A histidine on a strand of the target, a DUF3037 domain-containing protein, pairs backbone to backbone with the CDR-H3 loop of an antibody Fv. Every structure and outcome here is a computed prediction, untested by experiment.

Target: MSDLLPYQYVTLRCVPRVEREEFVNVGVVLFCQEADVLVSGHALCPERLLALDPDLDLKALRASLRQVEAVCRGEAGRTDLTRQGARFGWIAAPRSTVVQPGSRHGGLTTDPVAELDRLLARLVLPAPSNAPPAAVSVET

Starting Fv: VH: QVQLQESGAGLVKPSETLSLTCGVAGGLSEVSLLSWIRQPPGKGLEWIGEIYLNGVTNYNPSLKSRVTISVDTSKSQFSLKLSSVTAADTAVYYCARPRGRLLYSRALHYWGQGTLVTVSS VL: DIQMTQSPSILSASVGDRVTITCRASQSISDFLAWYQQKPGKAPTLVIYDATNLQSGVPSRFSGTESGTEFTLTISSLQPDDFATYYCQQYFSYPKTFGQGTKLEIK

Structure prediction before any mutation:
């Protein structure tokens, strides 16, 4: 078993209307200082998001998430954010009206990149469902 | 780089079940979604459905009553089953997936080579 | 289901021509559209994603545009390697439908 490494993460929330206190998780950002890892992942489901707010600007939402990803990689042109810890701190602070970070959380992992994938599956992807199939045309 | 490879029987009898496997070389650590697409000879592409690693599936309504997509994470394999096949199900079958962790509503960056399945008596 | 209608079905052109292929969605799909190129006997390959973004390794003569529900793939100066069948696909909602294809042929 590999050594356990401490990490921090935040979810990224789509908050279309702050006053309603409704949101859908659309991403995770994970920081593991000891492994020099700062990574993000996103999932945009238009049907789920538009059910929350039919007027949501999906292009603007995607652009905001791409900006977070660029900050993670150090490619956002922010000369004040040279270290990964500073970049994670900026991402975790309140910033966007539509995309907002959740609370900071911590954990231990042997593989920070694999841990991001587990968090995405648990926190962002829809839960497995036995919901009835959508209505379809009957061909026979 | 992750490679996708379809496999399974190339000939299936009418009324039986078509069964294919998509192997993912390099494992599933960067794979969150896999889609199945088919193309009848000389015709266009048809989206069959997709599965996420958490087991969530979405199927084309035209096939939903006959299709099952599954994942076996221990084998790094995805499976397609299509029951009650007819000659109309003769096609090249592809598995495909998006790049990276940007999931849902993404283009398909990686495609397998495809495998022809013929439905014939 | 969202219908994706491509035009033309067949396009004849010469090397060096500027060609445009159109894909129309039956309803709004934002920019959730991809273009794929397929050569005979081969799997499709991604050309354009999110309506306008050029996939890595694709020549800059390819470009994509969107206007409402109409999407175009343009090849600014056609090369011999570009003769293929082109498909659009929407991934805005399920099922993630493809257009019927446009075959680009040498004139």
């Amino acid at each position: 078993m590999s050594d356990l490494l401490p990490y921090q993460y935040v979810t990224l929330r789509c908050v279309p209307r702050v006053e309603r206190e409704e949101f859908v998780n659309v991403g995770v950002v994970l920081f593991c200082q000891e492994a020099d890892v700062l990574v993000s992942g996103h999932a945009l489901c238009p049907e789920r998001l538009l059910a929350l707010d039919p007027d949501l600007d999906l292009k603007a939402l995607r652009a905001s998430l791409r900006q977070v990803e660029a900050v993670c990689r150090g490619e956002a042109g922010r000369t004040d954010l040279t270290r990964q810890g500073a970049r994670f701190g900026w991402i975790a602070a309140p910033r966007s009206t539509v995309v907002q970070p959740g609370s900071r959380h911590g954990g231990l992992t042997t593989d920070p990149v694999a841990e991001l994938d587990r968090l995405l599956a648990r926190l962002v992807l829809p839960a497995p469902s036995n919901a009835p199939p959508a209505a379809v045309s009957v061909e026979t | 780089q992750v490679q996708l490879q379809e496999s399974g029987a190339g000939l299936v009898k009418p009324s039986e079940t078509l069964s294919l496997t998509c192997g993912v070389a390099g494992g599933l650590s960067e794979v969150s979604l896999l889609s199945w697409i088919r193309q009848p000879p000389g015709k266009g592409l048809e989206w069959i459905g997709e599965i996420y690693l958490n087991g969530v599936t979405n199927y084309n309504p035209s096939l939903k009553s006959r299709v099952t997509i599954s994942v076996d994470t221990s084998k790094s394999q995805f499976s397609l089953k299509l029951s009650s096949v007819t000659a109309a199900d003769t096609a090249v079958y592809y598995c495909a997936r998006p790049r990276g962790r940007l999931l849902y509503s993404r283009a398909l960056h990686y495609w397998g080579q495809g495998t022809l399945v013929t439905v014939s008596s | 289901d969202i219908q994706m209608t491509q035009s033309p079905s067949i396009l004849s052109a010469s090397v060096g021509d500027r060609v445009t292929i159109t894909c129309r969605a039956s309803q709004s799909i934002s920019d959730f559209l991809a273009w794929y190129q397929q050569k005979p006997g081969k799997a499709p390959t991604l050309v354009i994603y999110d309506a306008t973004n050029l996939q890595s390794g694709v020549p800059s003569r390819f470009s994509g545009t969107e206007s409402g529900t109409e999407f175009t793939l343009t090849i600014s100066s056609l090369q011999p390697d570009d003769f293929a069948t082109y498909y659009c696909q929407q991934y805005f909602s399920y099922p993630k439908t493809f257009g019927q294809g446009t075959k680009l042929e040498i004139k």

Numbering runs sequentially along each chain, and residues without a heavy-chain or light-chain label belong to the target. The starting Fv is the current lead until a trial improves on it.

## Trial 1

Heavy-chain Val56 touches Pro128, while heavy-chain Leu103 and Ser105 hydrogen-bond to His42 and Leu44. Does binding drop after heavy-chain V56I/L103E/S105V?

No, predicted binding stays level. The pose shifts, and the glutamate pairs with Arg66 but sits near Glu69, so attraction and repulsion may cancel.

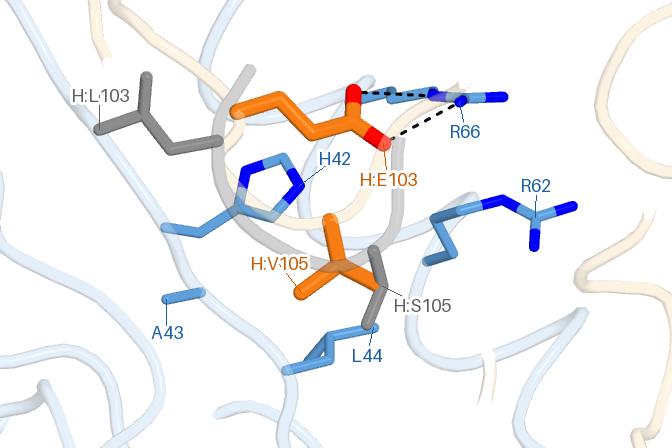
Heavy-chain L103E/S105V near His42, Leu44 and Arg66, with the old binder overlaid on the new pose, old side chains gray, new ones orange and target residues blue. Each close-up shows one of several predicted models, with close polar atoms joined by dashes; the text goes by what most predictions agree on, which may be fewer bonds.

## Trial 2

Heavy-chain Leu102 and Leu103 meet His42, and light-chain Phe92 covers Pro46 and Leu50. Should we expect heavy-chain L102F/L103G with light-chain F92L to boost binding?

No, expect little change. The new phenylalanine reaches Ala43, Leu120 and Leu125, perhaps replacing packing that the glycine gives up.

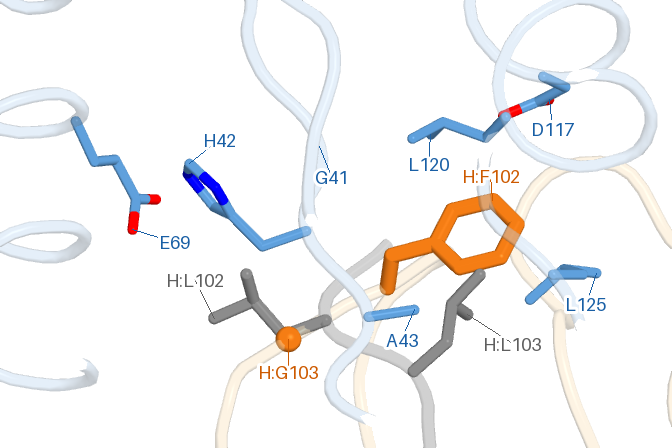
Heavy-chain L102F/L103G near His42, Ala43 and Leu125.

## Trial 3

Heavy-chain Tyr104 lies against Ala43, Leu44, Cys45 and Pro126; light-chain Ser30 grazes Leu58. How does heavy-chain Y104W with light-chain S30M affect recognition?

Predicted recognition suffers. Methionine rests on Leu58, but tryptophan loses Cys45 and Pro126, and neighbouring contacts loosen, suggesting the added bulk fits this pose poorly.

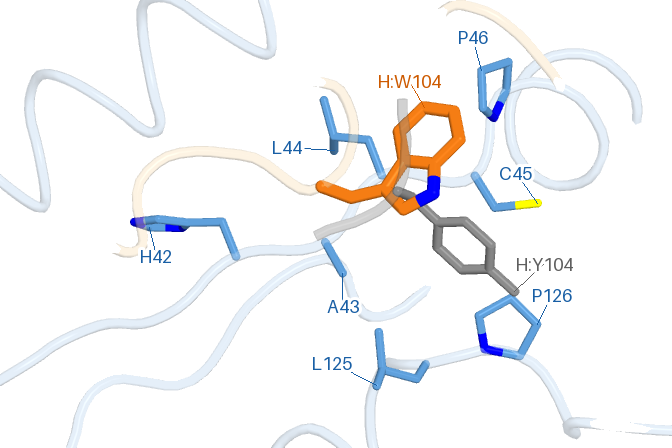
Heavy-chain Y104W near Ala43, Leu44, Cys45 and Pro126.

## Trial 4

Heavy-chain Arg101 bonds to the His42 backbone and forms a salt bridge with Asp117; light-chain Ser30 skims Leu58. Is heavy-chain R101L with light-chain S30W a help, a hindrance or neither?

A predicted hindrance. Leucine keeps neither polar link, and the tryptophan's contacts with Asp57 and Leu58 apparently cannot compensate.

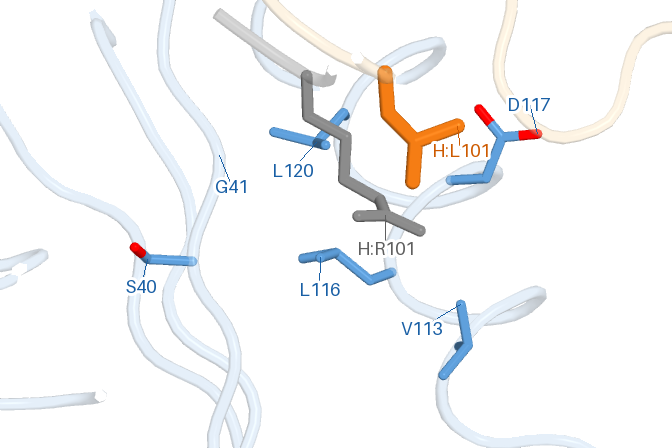
Heavy-chain R101L near Leu116, Asp117 and Leu120.

## Trial 5

Heavy-chain Ser29 brushes Asp117, and light-chain Phe32 sits among Pro46, Leu58 and Arg62. What would you expect from heavy-chain S29E with light-chain F32Q?

Expect weaker binding. The glutamate gains nothing, glutamine retains only Pro46, and light-chain Asp50 loses its bridge to Arg66. The aromatic ring probably helped seat the light chain.

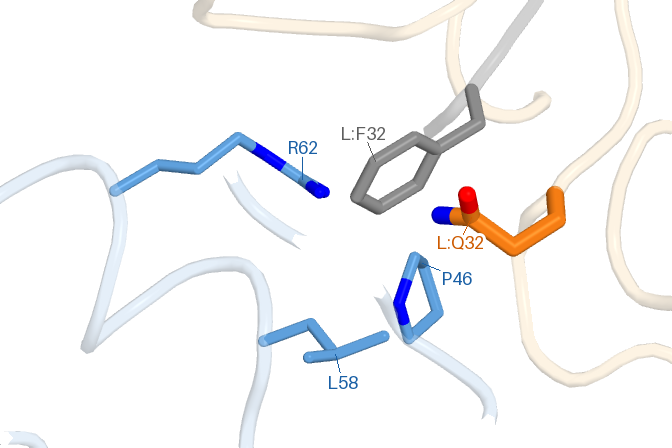
Light-chain F32Q near Pro46, Leu58 and Arg62.

## Trial 6

Heavy-chain Asn54, Val56 and Tyr104 touch Leu125, Pro128 and the stretch around Leu44, respectively. Does binding fall after heavy-chain N54D/V56A/Y104A?

Yes, predicted binding falls sharply. Heavy-chain Ala104 touches only His42, and the loop loses both backbone bonds to that histidine and its Asp117 bridge. Removing the ring may unseat it, though the other edits could contribute.

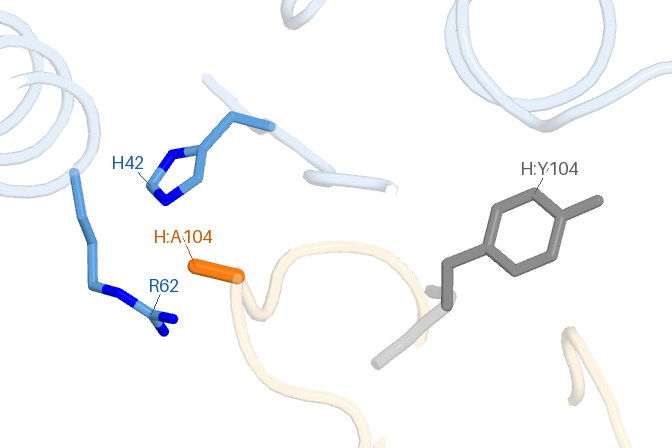
Heavy-chain Y104A near His42 and Arg62, with the old binder overlaid on the new pose.

## Trial 7

Heavy-chain Leu102 leans on His42, and light-chain Phe92 on Pro46 and Leu50. Should heavy-chain L102R with light-chain F92L boost binding?

Yes, a boost is predicted, and this becomes the current lead. The new leucine keeps Pro46, arginine pairs with Glu69 despite nearby Arg73, and heavy-chain Tyr104 moves against Arg62. The charge pair and shifted pose plausibly help, although neither edit is tested alone.

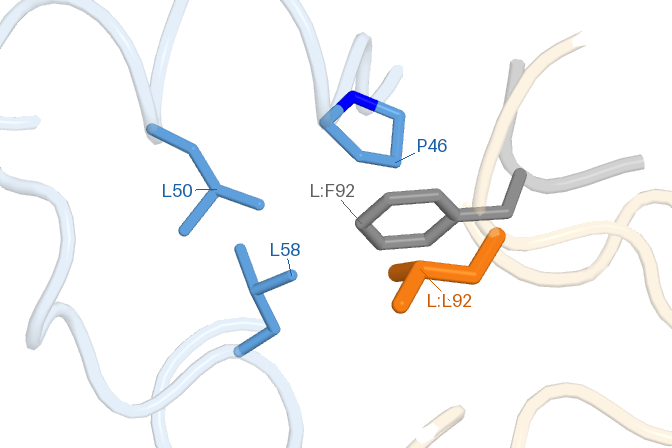
Light-chain F92L near Pro46, Leu50 and Leu58.

## Trial 8

Light-chain Ser30 grazes Lys59, while light-chain Asp31 touches it and pairs with Arg62. What does light-chain S30F/D31Q do to recognition?

Predicted recognition suffers badly. No reliable pose emerges, so new contacts cannot be read. Lost negative charge or added bulk beside this basic helix could be responsible.

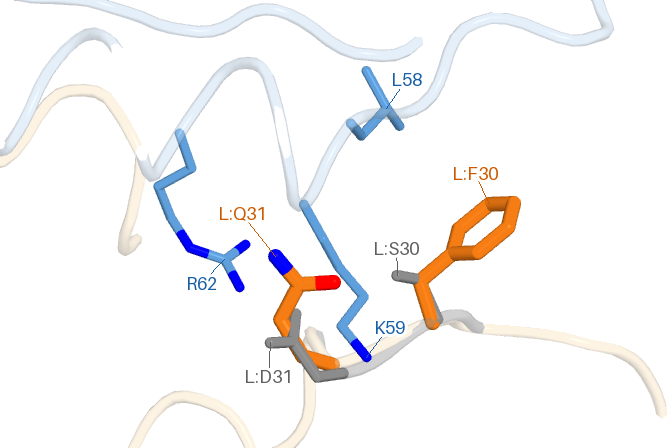
Light-chain S30F/D31Q overlaid on the earlier pose, near Leu58, Lys59 and Arg62.

## Trial 9

Light-chain Asn53 just reaches Arg66, and light-chain Leu92 touches Pro46. Does light-chain N53R/L92Y help, hinder or do neither?

Neither, by prediction. Tyrosine trades Pro46 for Leu50 and Leu58, while arginine lies against Arg66, where like charges may offset the extra packing.

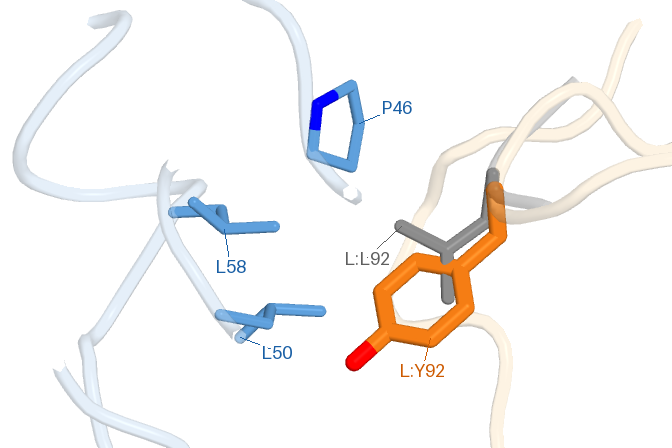
Light-chain L92Y near Pro46, Leu50 and Leu58.

## Trial 10

Heavy-chain Arg101 pairs with Asp117, heavy-chain Tyr104 now hydrogen-bonds to Glu69, and light-chain Asp50 bridges Arg62 and Arg66. What would follow from heavy-chain R101K/Y104W with light-chain D50W?

Expect roughly unchanged binding. Those links disappear, but both tryptophans rest on Arg62, and heavy-chain Arg102 switches from Glu69 to Asp117, possibly cushioning the loss.

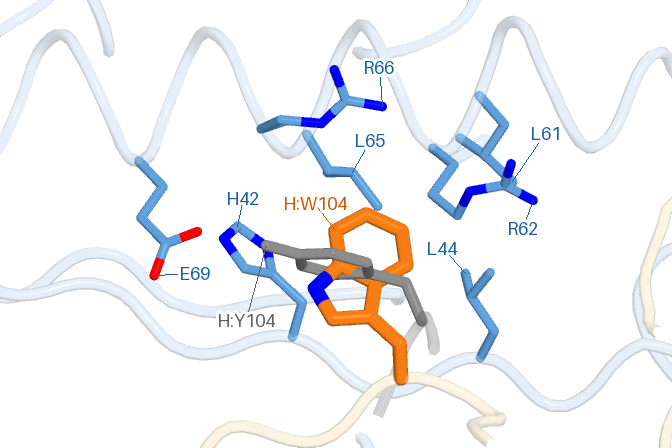
Heavy-chain Y104W near His42, Arg62 and Leu65.

## Trial 11

Heavy-chain Glu30 skims Asp117, heavy-chain Pro98 has no lasting target contact, and light-chain Asn53 brushes Arg66. Does binding go down after heavy-chain E30D/P98V with light-chain N53F?

No, predicted binding rises, and all three edits join the current lead. Phenylalanine settles on Arg66, a pairing that suits an aromatic ring. The heavy-chain edits add no contacts but could act through loop shape.

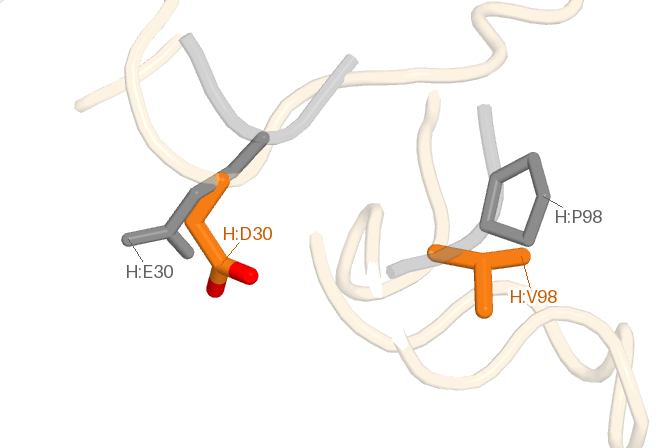
Heavy-chain E30D/P98V, with no target residue near enough to draw.

## Trial 12

Heavy-chain Tyr104 spans His42, Leu44 and the helix from Arg62 to Glu69; light-chain Asp31 pairs with Arg62. Should we expect a boost from heavy-chain Y104D with light-chain D31E?

No, expect about the same binding. Most of the ring's packing goes, but both new acids pair with Arg62 and the glutamate also reaches Arg66, so salt bridges may make up the difference.

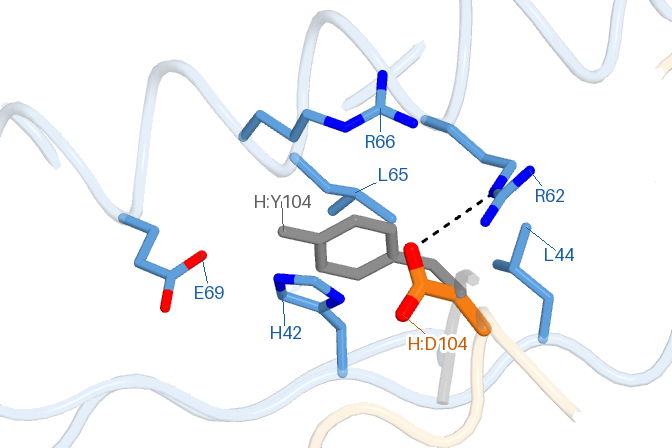
Heavy-chain Y104D near Leu44, Arg62 and Glu69.

## Trial 13

Heavy-chain Asp30 grazes Asp117, heavy-chain Arg102 pairs with Glu69, and heavy-chain Leu103 makes backbone bonds to His42 and Leu44. How does recognition respond to heavy-chain D30E/R102G/L103D?

Modelled recognition looks essentially the same. Glutamate touches Arg118, glycine bonds to the His42 backbone, and aspartate pairs with Arg66, perhaps balancing the lost links.

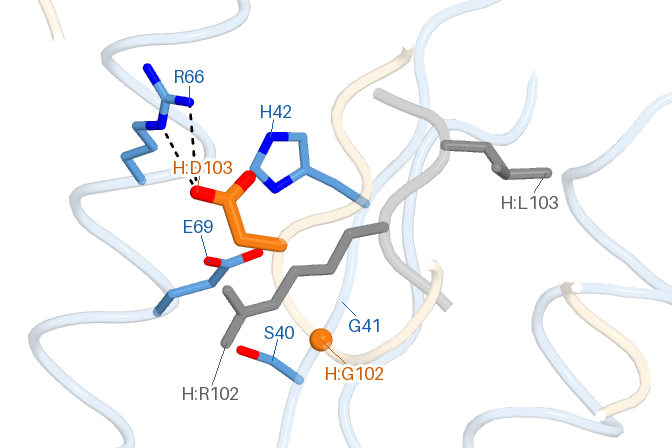
Heavy-chain R102G/L103D near His42, Arg66 and Glu69, with the old binder overlaid on the new pose.

## Trial 14

Heavy-chain Arg99 makes no consistent target contact, and heavy-chain Arg106 hydrogen-bonds to the Leu44 backbone. What is your verdict on heavy-chain R99P/R106K: help, hindrance or neither?

A predicted help, and both edits enter the current lead. Proline stays off the target and lysine only brushes Leu44, so these contacts do not explain the gain. Proline might stiffen the loop favorably.

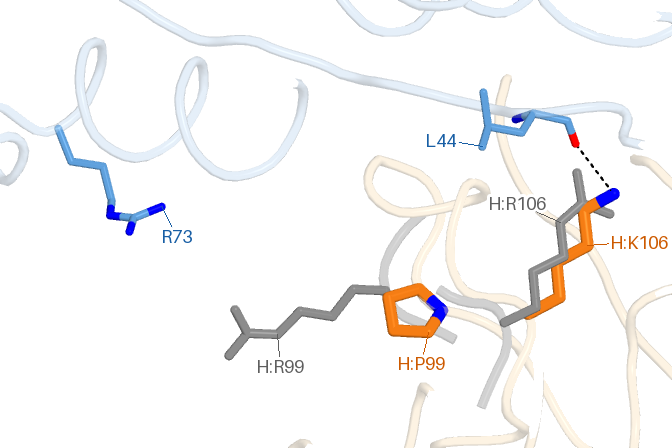
Heavy-chain R99P/R106K with Leu44 and Arg73.

## Trial 15

Heavy-chain Tyr52 covers Leu125 and Pro126, heavy-chain Lys106 skims Leu44, and light-chain Leu92 meets Pro46. What would you expect from heavy-chain Y52L/K106I with light-chain L92Y?

Expect weaker binding. The new tyrosine keeps Pro46, but the pose shifts and neither heavy-chain replacement holds a contact. Leucine may be too short to replace the ring against the target's loop.

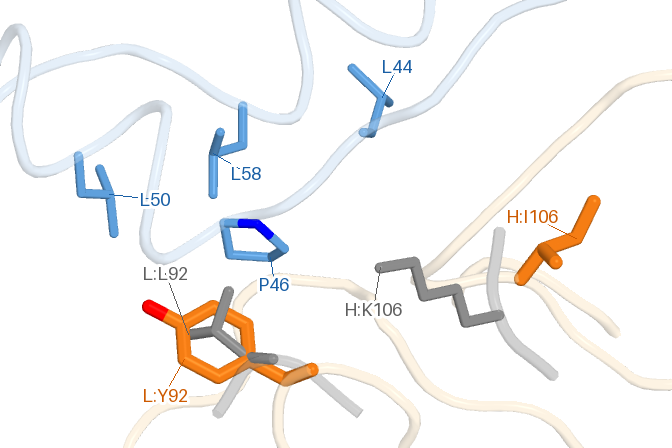
Light-chain L92Y and heavy-chain K106I with Leu44, Pro46 and Leu50.

## Trial 16

Heavy-chain Arg101 holds His42 and Asp117, while heavy-chain Tyr104 lies between His42 and the Arg62 helix. Does binding decline after heavy-chain R101I/Y104R?

Yes, predicted binding declines steeply. Isoleucine touches Asp117 and Leu120 without either polar link. The new arginine pairs with Glu69 but gives up most of the ring's packing. Weakening two anchors together probably outweighs that one bridge.

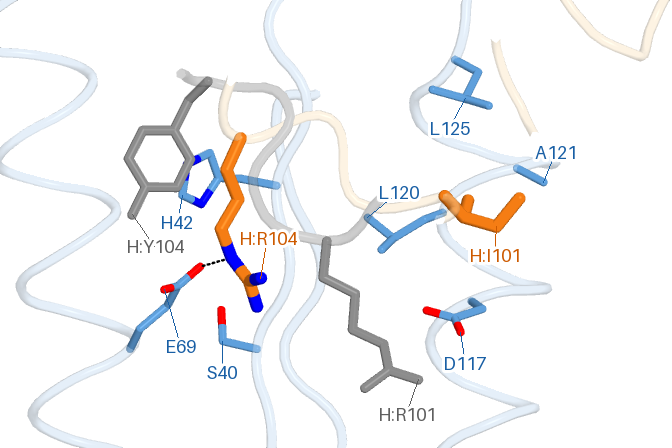
Heavy-chain R101I/Y104R near His42, Glu69 and Asp117.

## The resulting design

The best design comes from trial 14 and is predicted to bind far better than the start. It carries heavy-chain E30D/P98V/R99P/L102R/R106K and light-chain N53F/F92L.

Final Fv: VH: QVQLQESGAGLVKPSETLSLTCGVAGGLSDVSLLSWIRQPPGKGLEWIGEIYLNGVTNYNPSLKSRVTISVDTSKSQFSLKLSSVTAADTAVYYCARVPGRRLYSKALHYWGQGTLVTVSS VL: DIQMTQSPSILSASVGDRVTITCRASQSISDFLAWYQQKPGKAPTLVIYDATFLQSGVPSRFSGTESGTEFTLTISSLQPDDFATYYCQQYLSYPKTFGQGTKLEIK

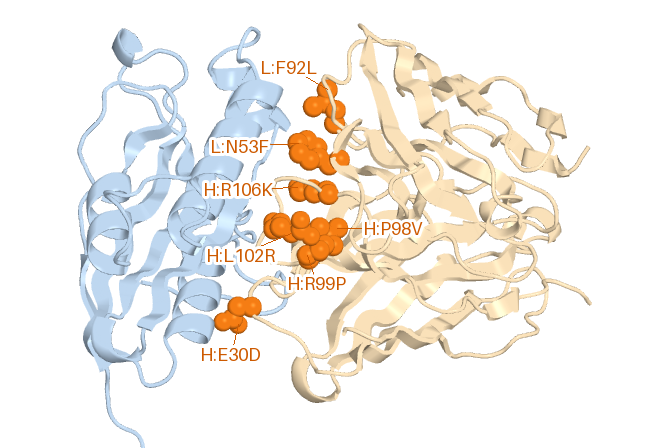
The final complex, with the target pale blue, the binder pale orange and side chains changed from the start as orange spheres.

The predictions favor a CDR-H3 backbone paired with His42 and Leu44, a positive side chain at heavy-chain 101 facing Asp117, and tyrosine at heavy-chain 104 between strand and helix. Tryptophan or aspartate at that last position breaks even in particular combinations, and heavy-chain 102 and 103 tolerate varied side chains.

The basic helix bearing Lys59, Arg62 and Arg66 is best matched by acids at light-chain 31, 50 and 66 and aromatic rings at light-chain 32 and 53. Nonpolar packing completes the interface, with heavy-chain Tyr52 and Val56 on the loop from Leu125 to Pro128 and light-chain Leu92 on Pro46.

Because edits come in groups, individual blame is uncertain. Still, the predictions disfavor designs with aliphatic residues at heavy-chain 101, alanine or arginine at heavy-chain 104, bulk at light-chain 30, no charge at light-chain 31, or no ring at light-chain 32 or heavy-chain 52.